A loop leucine, with a methionine, an alanine and another leucine close by in the sequence, gave this site on the Pseudomonas phosphohistidine phosphatase SixA its hydrophobic character. The binder was a nanobody (VHH) of 119 residues.

Target sequence: MRLWLLRHGQAGPYVHTGDHLRELTERGRQEALHAAGHLLGEELDAILVSPYVRAQQTADLVHGALGRAAALITLDGITPDDDPREALRVLAERRERNLLVVSHQPLLGALAGLLVHGHLQQPVVFNTATLALLEGEMPLAGLMDLRALHHPPSH

Starting binder sequence: EVQLVESGGGLVQPGGSLTLSCAASGFTFRLHIMAWYRQAPGKKRELVAGIDSDGITGYMDSVKGRFTISRDNAKNSVYLQMNSLRAEDTAVYYCATVLYTGGTREKVWGQGTLVTVSS

Here is the predicted structure of the unmutated complex.
């Protein structure tokens, strides 16, 4: 199994009614497209994405850049404050062999650390639009290897 | 010293049932993933089932619904209940864990227990 974890691109500081409505900045859009470059040539089976607007926008840019072949699926349980163990439980039931998850910190760092180390004491650092590749037989705690960690370019 | 000791293998008829056990020592069992792998003659060793420290389980497709992995943290033991056994399930079954020591992940294996499914 190949599991790609992507933190949304940079988002704006203000919203009308709540954090879940914050949108990507222009820099955030460029970061998302740059991250998609690392996914060129991948045959993704699905993209799982948080319902938050900034994650949806990130996933749509990546989906478009990859030719829109993968299924695009919104998951409620991968928002910033969701439990990484419950997110893992959902992923453990998935059947896809090449999967992208578009989500947030602190969830993604905790989830990646859990999959690699088997505990929550060493979370992985995700900047906006950081893309990680995990590989293993199954998405169970401690059973995956961190194969790549692609940070966005500095300005 | 880390040790994983499998038991419960044997000869069983198609459609039969068997329970494998693995006793673990030398590490904090409750904090680690436990898994069963199998290796059929002439094939690569493959993951059959896993159970993590939180009790989340995963199964390969060909055994899902027939096999059940479980753990007993008080006994430092992991089990594989195998039902509706088929000839294709014939293999050496290995207990395994993953240890994280000094920033390095390492799989640790038992010696294996043979399961033969034959008339």
């Amino acid at each position: 199994m190949r599991l790609w974890l992507l933190r949304h691109g940079q988002a704006g500081p203000y919203v009308h009614t709540g954090d879940h409505l914050r949108e990507l900045t222009e820099r955030g859009r460029q970061e998302a497209l740059h991250a998609a470059g690392h996914l060129l040539g991948e045959e993704l089976d699905a993209i799982l994405v948080s319902p938050y607007v900034r994650a949806q926008q990130t996933a749509d840019l990546v989906h478009g850049a990859l030719g829109r072949a993968a299924a695009l699926i919104t998951l409620d349980g991968i928002t910033p404050d969701d439990d990484p163990r419950e997110a893992l439980r959902v992923l453990a039931e998935r059947r896809e062999r090449n999967l992208l998850v578009v989500s947030h910190q602190p969830l993604l760092g905790a989830l990646a650390g859990l999959l690699v180390h088997g505990h929550l004491q060493q979370p992985v650092v995700f900047n906006t639009a950081t893309l990680a590749l995990l590989e293993g037989e199954m998405p169970l705690a401690g059973l995956m290897d961190l194969r790549a960690l692609h940070h966005p370019p500095s300005h | 010293e880390v040790q994983l000791v499998e038991s419960g293998g044997g000869l069983v008829q198609p459609g039969g049932s068997l329970t494998l056990s693995c006793a673990a020592s030398g590490f904090t069992f409750r904090l680690h993933i436990m898994a069963w792998y199998r290796q059929a003659p002439g094939k690569k060793r493959e993951l059959v089932a896993g159970i993590d420290s939180d009790g989340i389980t995963g199964y390969m497709d060909s055994v899902k619904g027939r096999f059940t992995i479980s753990r007993d943290n008080a006994k430092n033991s992991v089990y594989l209940q195998m039902n509706s056994l088929r000839a294709e399930d014939t293999a050496v079954y290995y207990c395994a864990t993953v240890l994280y020591t000094g920033g390095t992940r390492e799989k640790v294996w038992g010696q294996g227990t043979l399961v033969t499914v034959s008339s």

Nothing was measured in a laboratory: every structure and every outcome was a computed prediction. Numbering ran sequentially along each chain, following no antibody scheme. Each candidate was made from and compared with the reference, the best design up to that point, initially the starting binder.

## Candidate 1: p.Gly50Trp and p.Tyr100Gln

Binder Gly50, in CDR2, grazed target Leu140, while Tyr100, in CDR3, rested against target His117. With p.Gly50Trp and p.Tyr100Gln in place, the binder was predicted to bind far worse. No reliable complex emerged. Tryptophan may have crowded the target loop, or glutamine may have given up useful ring packing, but the effects could not be separated.

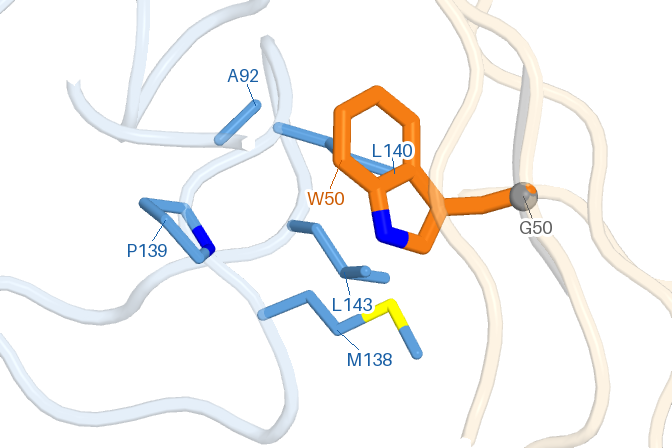
The p.Gly50Trp mutation overlaid on the reference pose, with the old residue gray, the new one orange, and target Ala92, Met138, Pro139, Leu140 and Leu143 blue. These views use one predicted model apiece and draw its polar contacts as dashes; only those that persist from model to model count as bonds in the text.

## Candidate 2: p.Tyr59Met and p.Arg105Phe

Binder Tyr59, in CDR2, brushed target Met138. Arg105, in CDR3, hydrogen-bonded to the target's Gly142 backbone, lay against Leu143 and formed a salt bridge with Asp145. Provided p.Tyr59Met and p.Arg105Phe were present, the binder's hold was expected to loosen greatly. Its placement became uncertain. Phenylalanine could supply neither polar interaction, a plausible cost, although the methionine may also have contributed.

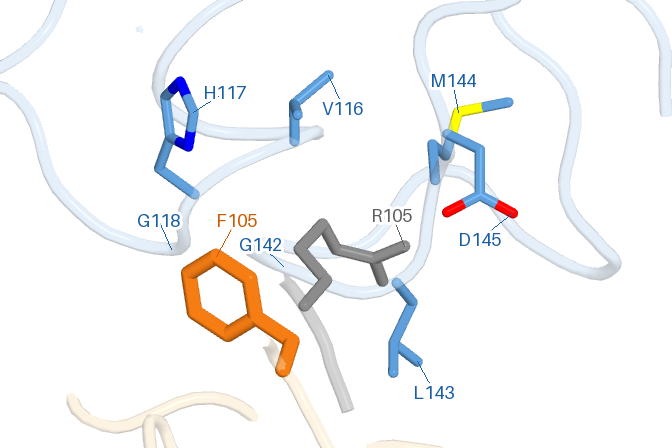
The p.Arg105Phe mutation, with target Val116, His117, Gly142, Leu143 and Asp145.

## Candidate 3: p.Gly50Asp and p.Val98Leu

Binder Gly50 lightly touched target Leu140, and Val98, in CDR3, just reached target Gly142 and Leu143. Together, p.Gly50Asp and p.Val98Leu were predicted to weaken binding severely. No dependable contacts could be assigned. Both mutations added bulk where room was perhaps scarce, and aspartate also brought charge toward a hydrophobic side chain.

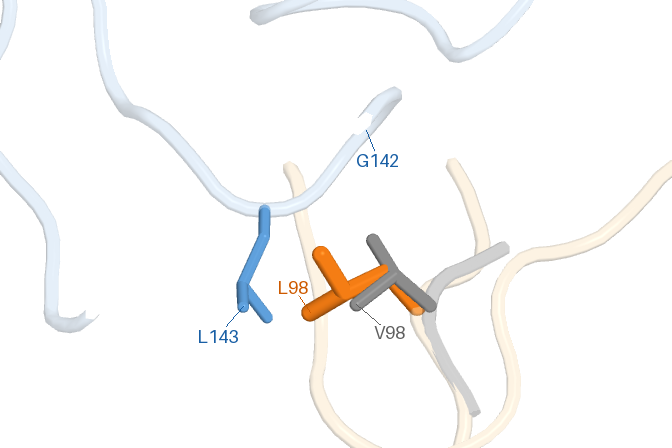
The p.Val98Leu mutation overlaid on the reference pose, with target Gly142 and Leu143.

## Candidate 4: p.Leu31Asn and p.Gly50Asp

Binder Leu31, in CDR1, had no lasting target contact, whereas Gly50 bordered target Leu140. The computed effect of p.Leu31Asn with p.Gly50Asp on binding was strongly detrimental. The binding geometry was unresolved. Suspicion fell on position 50, since every candidate that gave it a side chain fared badly, though none changed it alone.

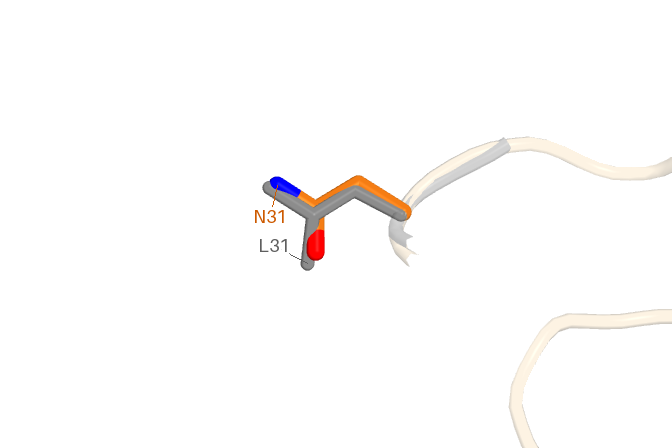
The p.Leu31Asn mutation overlaid on the reference pose, with no target residue near enough to draw.

## Candidate 5: p.Asp54Gly and p.Ile56Val

In the binder's CDR2, Asp54 lay against target Arg85 and formed a salt bridge with it, while Ile56 met the target's helical Leu88 and Arg89. In the variant with p.Asp54Gly and p.Ile56Val, the modelled hold was far stronger, and both mutations entered the reference.

Gly54 made no stable contact. Val56 kept the isoleucine's partners and added target Leu140, and binder Asp52 gained a hydrogen bond to the target's Ala141 backbone. A flexible glycine and a smaller hydrophobic side chain may have let CDR2 settle more snugly, outweighing the lost salt bridge. Neither mutation could be credited alone.

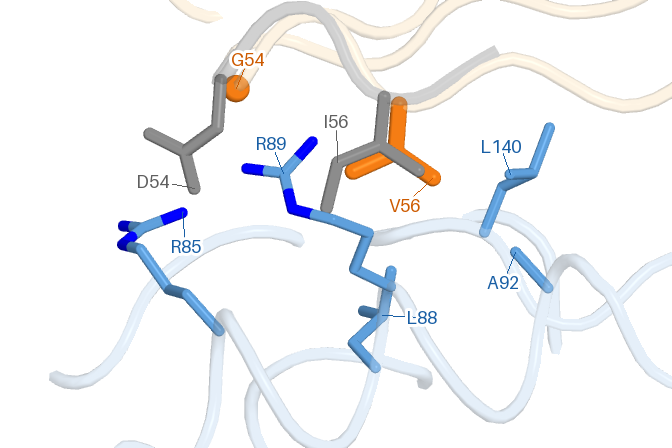
The p.Ile56Val and p.Asp54Gly mutations, with target Arg85, Leu88, Arg89, Ala92 and Leu140.

## Candidate 6: p.Gly58Glu and p.Arg105Leu

Binder Gly58, in CDR2, skimmed target Met138 and Leu140, while Arg105 still engaged the target's Gly142 backbone and Asp145. With p.Gly58Glu and p.Arg105Leu, the predicted complex seemed much more loosely bound. It had no trustworthy arrangement. Glutamate put charge beside hydrophobic residues and leucine removed a charge partner, so either could have been responsible.

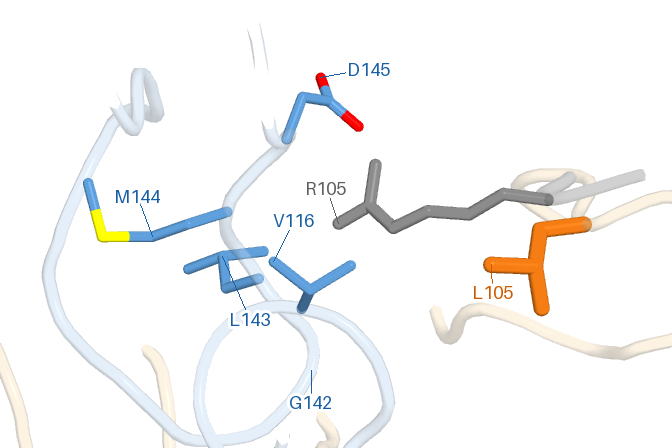
The p.Arg105Leu mutation overlaid on the reference pose, with target Val116, Gly142, Leu143, Met144 and Asp145.

## Candidate 7: p.Ile33Phe

Binder Ile33, in CDR1, nestled against target Leu140 and Leu143. With p.Ile33Phe in place, predicted binding was far worse. Phenylalanine touched the same leucines, and binder Arg105 even gained packing against target Asp145, so the contacts did not explain the loss. Possibly a flat ring fitted less well than a branched chain.

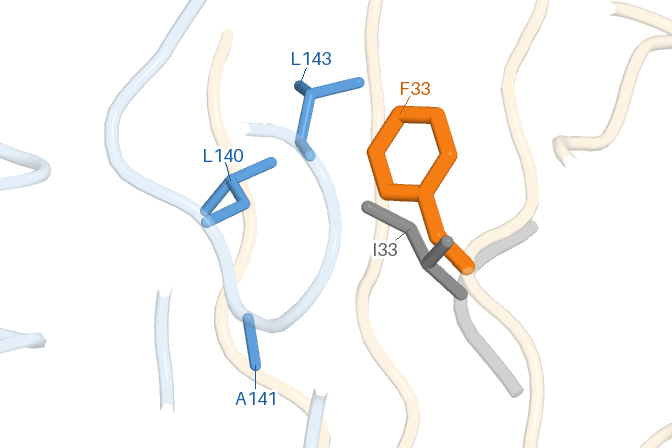
The p.Ile33Phe mutation, with target Leu140, Ala141 and Leu143.

## Candidate 8: p.Asp52Trp

Binder Asp52, in CDR2, sat against target Ala141 and hydrogen-bonded to its backbone. Once p.Asp52Trp was present, the hold was expected to loosen sharply. The binder could not be placed reliably. The indole could not replace aspartate as a hydrogen-bond acceptor and was probably too large.

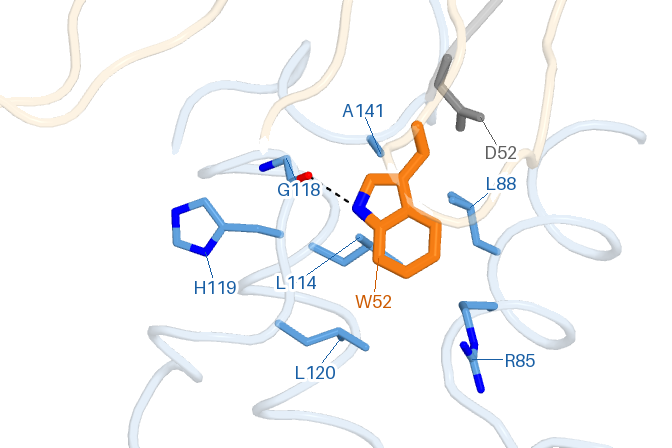
The p.Asp52Trp mutation, with target residues including Arg85, Leu88, Leu114 and Ala141.

## Candidate 9: p.Ile33Tyr and p.Asp52Val

Binder Ile33 and Asp52 held the same target loop, the former at Leu140 and Leu143, the latter at Ala141. In the computation, p.Ile33Tyr with p.Asp52Val was predicted to weaken binding greatly. No clear binding mode remained. Tyrosine may have shared phenylalanine's apparent problem of shape, while valine's side chain could not hydrogen-bond; their separate costs were unknown.

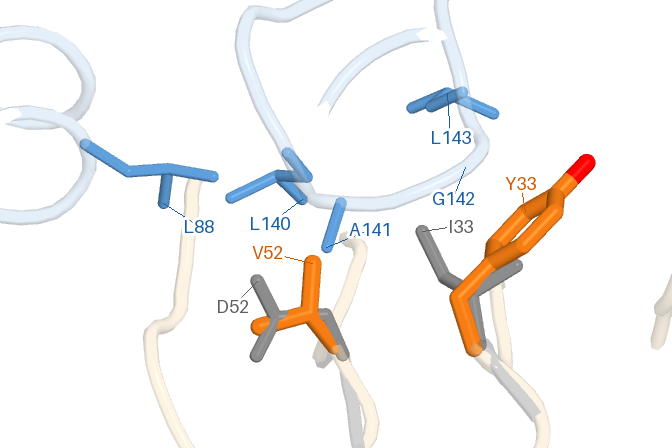
The p.Ile33Tyr and p.Asp52Val mutations overlaid on the reference pose, with target Leu88, Leu140, Ala141, Gly142 and Leu143.

## Candidate 10: p.Ile33Glu

Binder Ile33 offered a nonpolar surface to target Leu140 and Leu143. The predicted effect of p.Ile33Glu on binding was highly detrimental. The resulting pose was too uncertain to interpret. Burying a carboxylate against leucines would likely have stripped it of water without providing a partner.

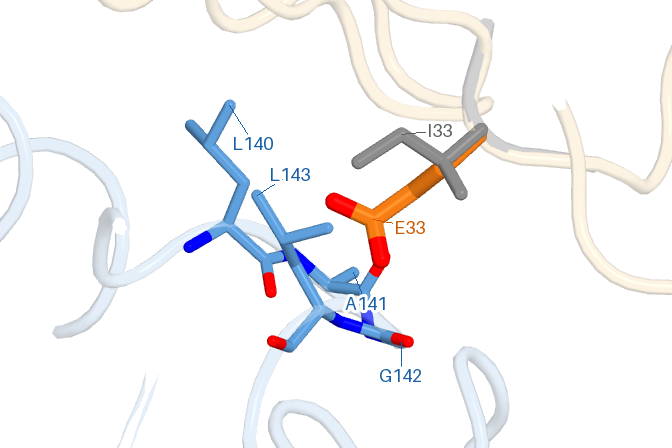
The p.Ile33Glu mutation overlaid on the reference pose, with target Leu140, Ala141, Gly142 and Leu143.

## Candidate 11: p.Tyr100Trp

In the reference, binder Tyr100 hydrogen-bonded to the backbone of target Val116. In the p.Tyr100Trp variant, the computed hold was stronger, and the mutation was carried forward.

Trp100 lay against target Val116 and His117. Elsewhere, binder Lys64 gained packing against target Arg95, as did binder Arg105 against target Asp145. The broader ring plausibly covered enough of this helical surface to repay the lost hydrogen bond.

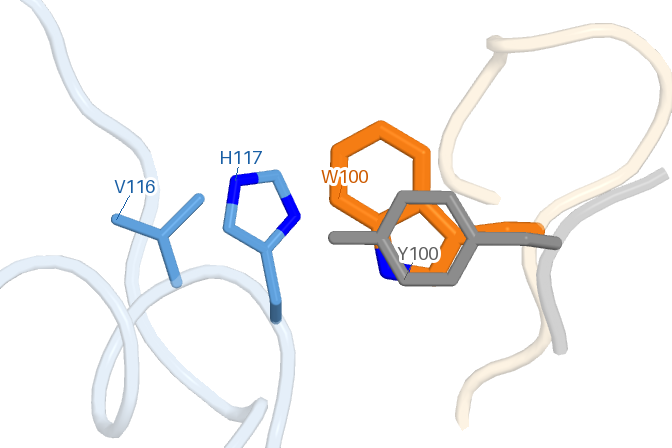
The p.Tyr100Trp mutation, with target Val116 and His117.

## Candidate 12: p.Asp52Tyr

Binder Asp52 still touched target Ala141 and bonded to its backbone. With p.Asp52Tyr, the modelled complex seemed far more loosely bound. No convincing orientation was found. Tyrosine's hydroxyl could form hydrogen bonds, but at the end of a bulky ring it probably could not stand in for a short carboxylate.

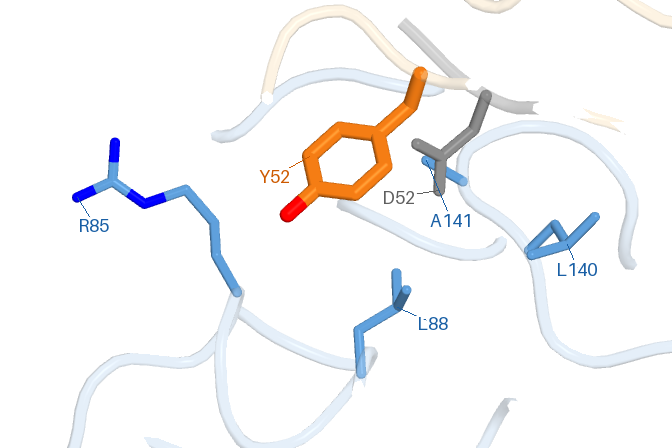
The p.Asp52Tyr mutation, with target Arg85, Leu88, Leu140 and Ala141.

## Candidate 13: p.Arg105Lys

Binder Arg105 now hydrogen-bonded to the target backbone at Gly142 and Leu143, pressed against Leu143 and Asp145, and formed a salt bridge with the latter. With p.Arg105Lys in place, the binder was predicted to bind better, and this candidate became the reference.

Lys105 kept the salt bridge and bonded to the backbones of target Val116, Gly142 and Met144, although binder Trp100 lost its packing against Val116. The compact ammonium group seemingly suited this cluster of carbonyls better than arginine's flat guanidinium.

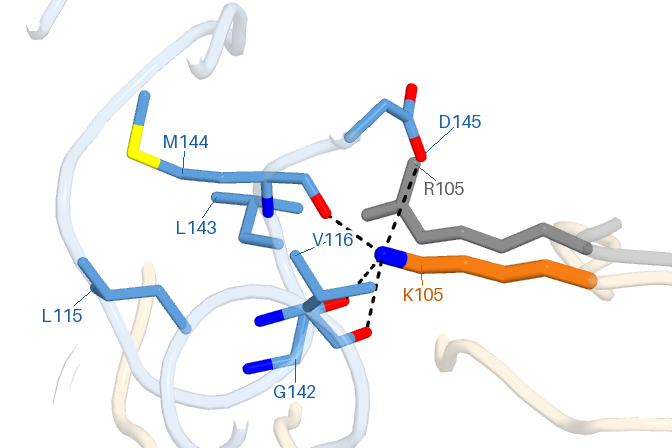
The p.Arg105Lys mutation, with target Leu115, Val116, Gly142, Leu143, Met144 and Asp145.

## Candidate 14: p.Lys105Leu

Binder Lys105 linked target Asp145 with the backbones of Val116, Gly142 and Met144. Provided p.Lys105Leu was present, the hold was predicted to loosen drastically. The complex lacked a credible geometry. Because leucine was the only change, the result suggested that this position depended on charge and hydrogen bonding, which hydrocarbon could not replace.

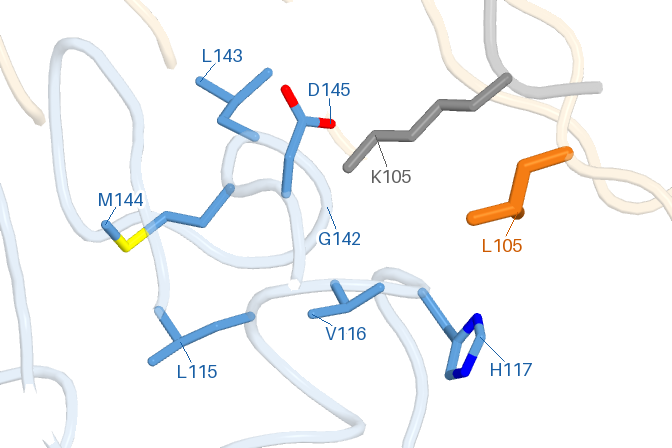
The p.Lys105Leu mutation, with target residues including Val116, Gly142, Met144 and Asp145.

## Candidate 15: p.Thr104Ile

Binder Thr104, in CDR3, had no persistent partner on the target. The p.Thr104Ile mutation was predicted to leave binding about unchanged, and it was not retained. Isoleucine found no partner either, so its added hydrophobic surface presumably went unused.

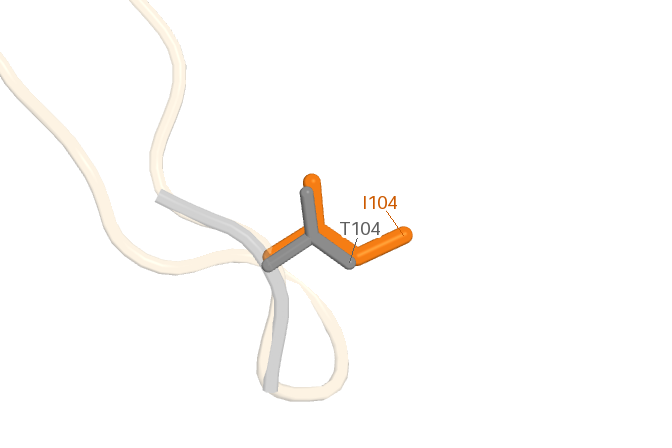
The p.Thr104Ile mutation, with no target residue close enough to show.

## Candidate 16: p.Arg30Ser

Binder Arg30, in CDR1, made no consistent contact with the target. The computed effect of p.Arg30Ser on binding was roughly neutral, and the reference kept arginine. Serine likewise stayed unengaged, suggesting that length and charge mattered little here.

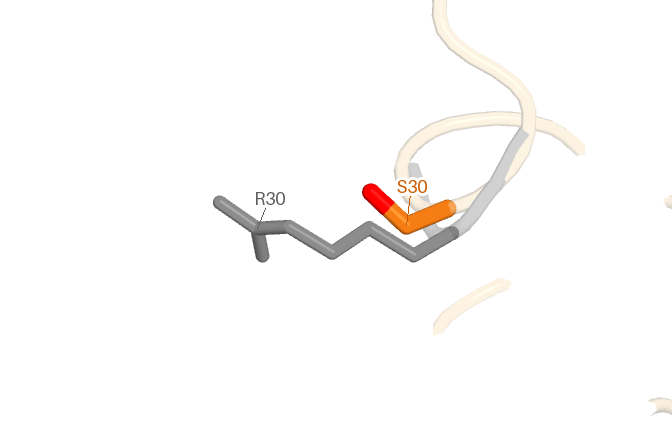
The p.Arg30Ser mutation, with no target residue within drawing range.

## What the predictions favored

The best design was candidate 13, carrying p.Asp54Gly, p.Ile56Val, p.Tyr100Trp and p.Arg105Lys. Its interface was modelled with confidence, and it was predicted to bind far better than the start.

Final binder sequence: EVQLVESGGGLVQPGGSLTLSCAASGFTFRLHIMAWYRQAPGKKRELVAGIDSGGVTGYMDSVKGRFTISRDNAKNSVYLQMNSLRAEDTAVYYCATVLWTGGTKEKVWGQGTLVTVSS

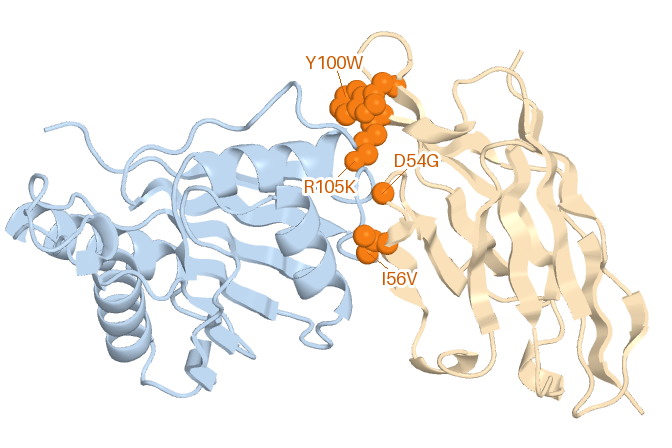
The whole final complex, with the target pale blue, the binder pale orange and the side chains that differed from the start as orange spheres.

The predictions favored a close fit around the target loop containing Leu140. On the binder, that meant a branched aliphatic Ile33 against the leucines and a short acceptor, Asp52, at the Ala141 backbone, with the small Gly54 and Val56 favored as a pair. In CDR3, they favored a broad aromatic Trp100 against target His117 and a positive hydrogen-bond donor at 105, preferably lysine, for target Asp145 and the nearby backbone. Binder Tyr37, Leu47 and Lys107 also engaged target Glu137, but were never varied.

The predictions argued against rings or negative charge at binder position 33, large aromatics at 52 and hydrophobic replacements at 105. Keeping Gly50 and Gly58 looked prudent, though that evidence came only from paired mutations, while the changes at 30 and 104 offered no clear gain. Overall, the preferred binder kept its side chains compact beside the hydrophobic loop and supplied polar partners for the exposed backbone.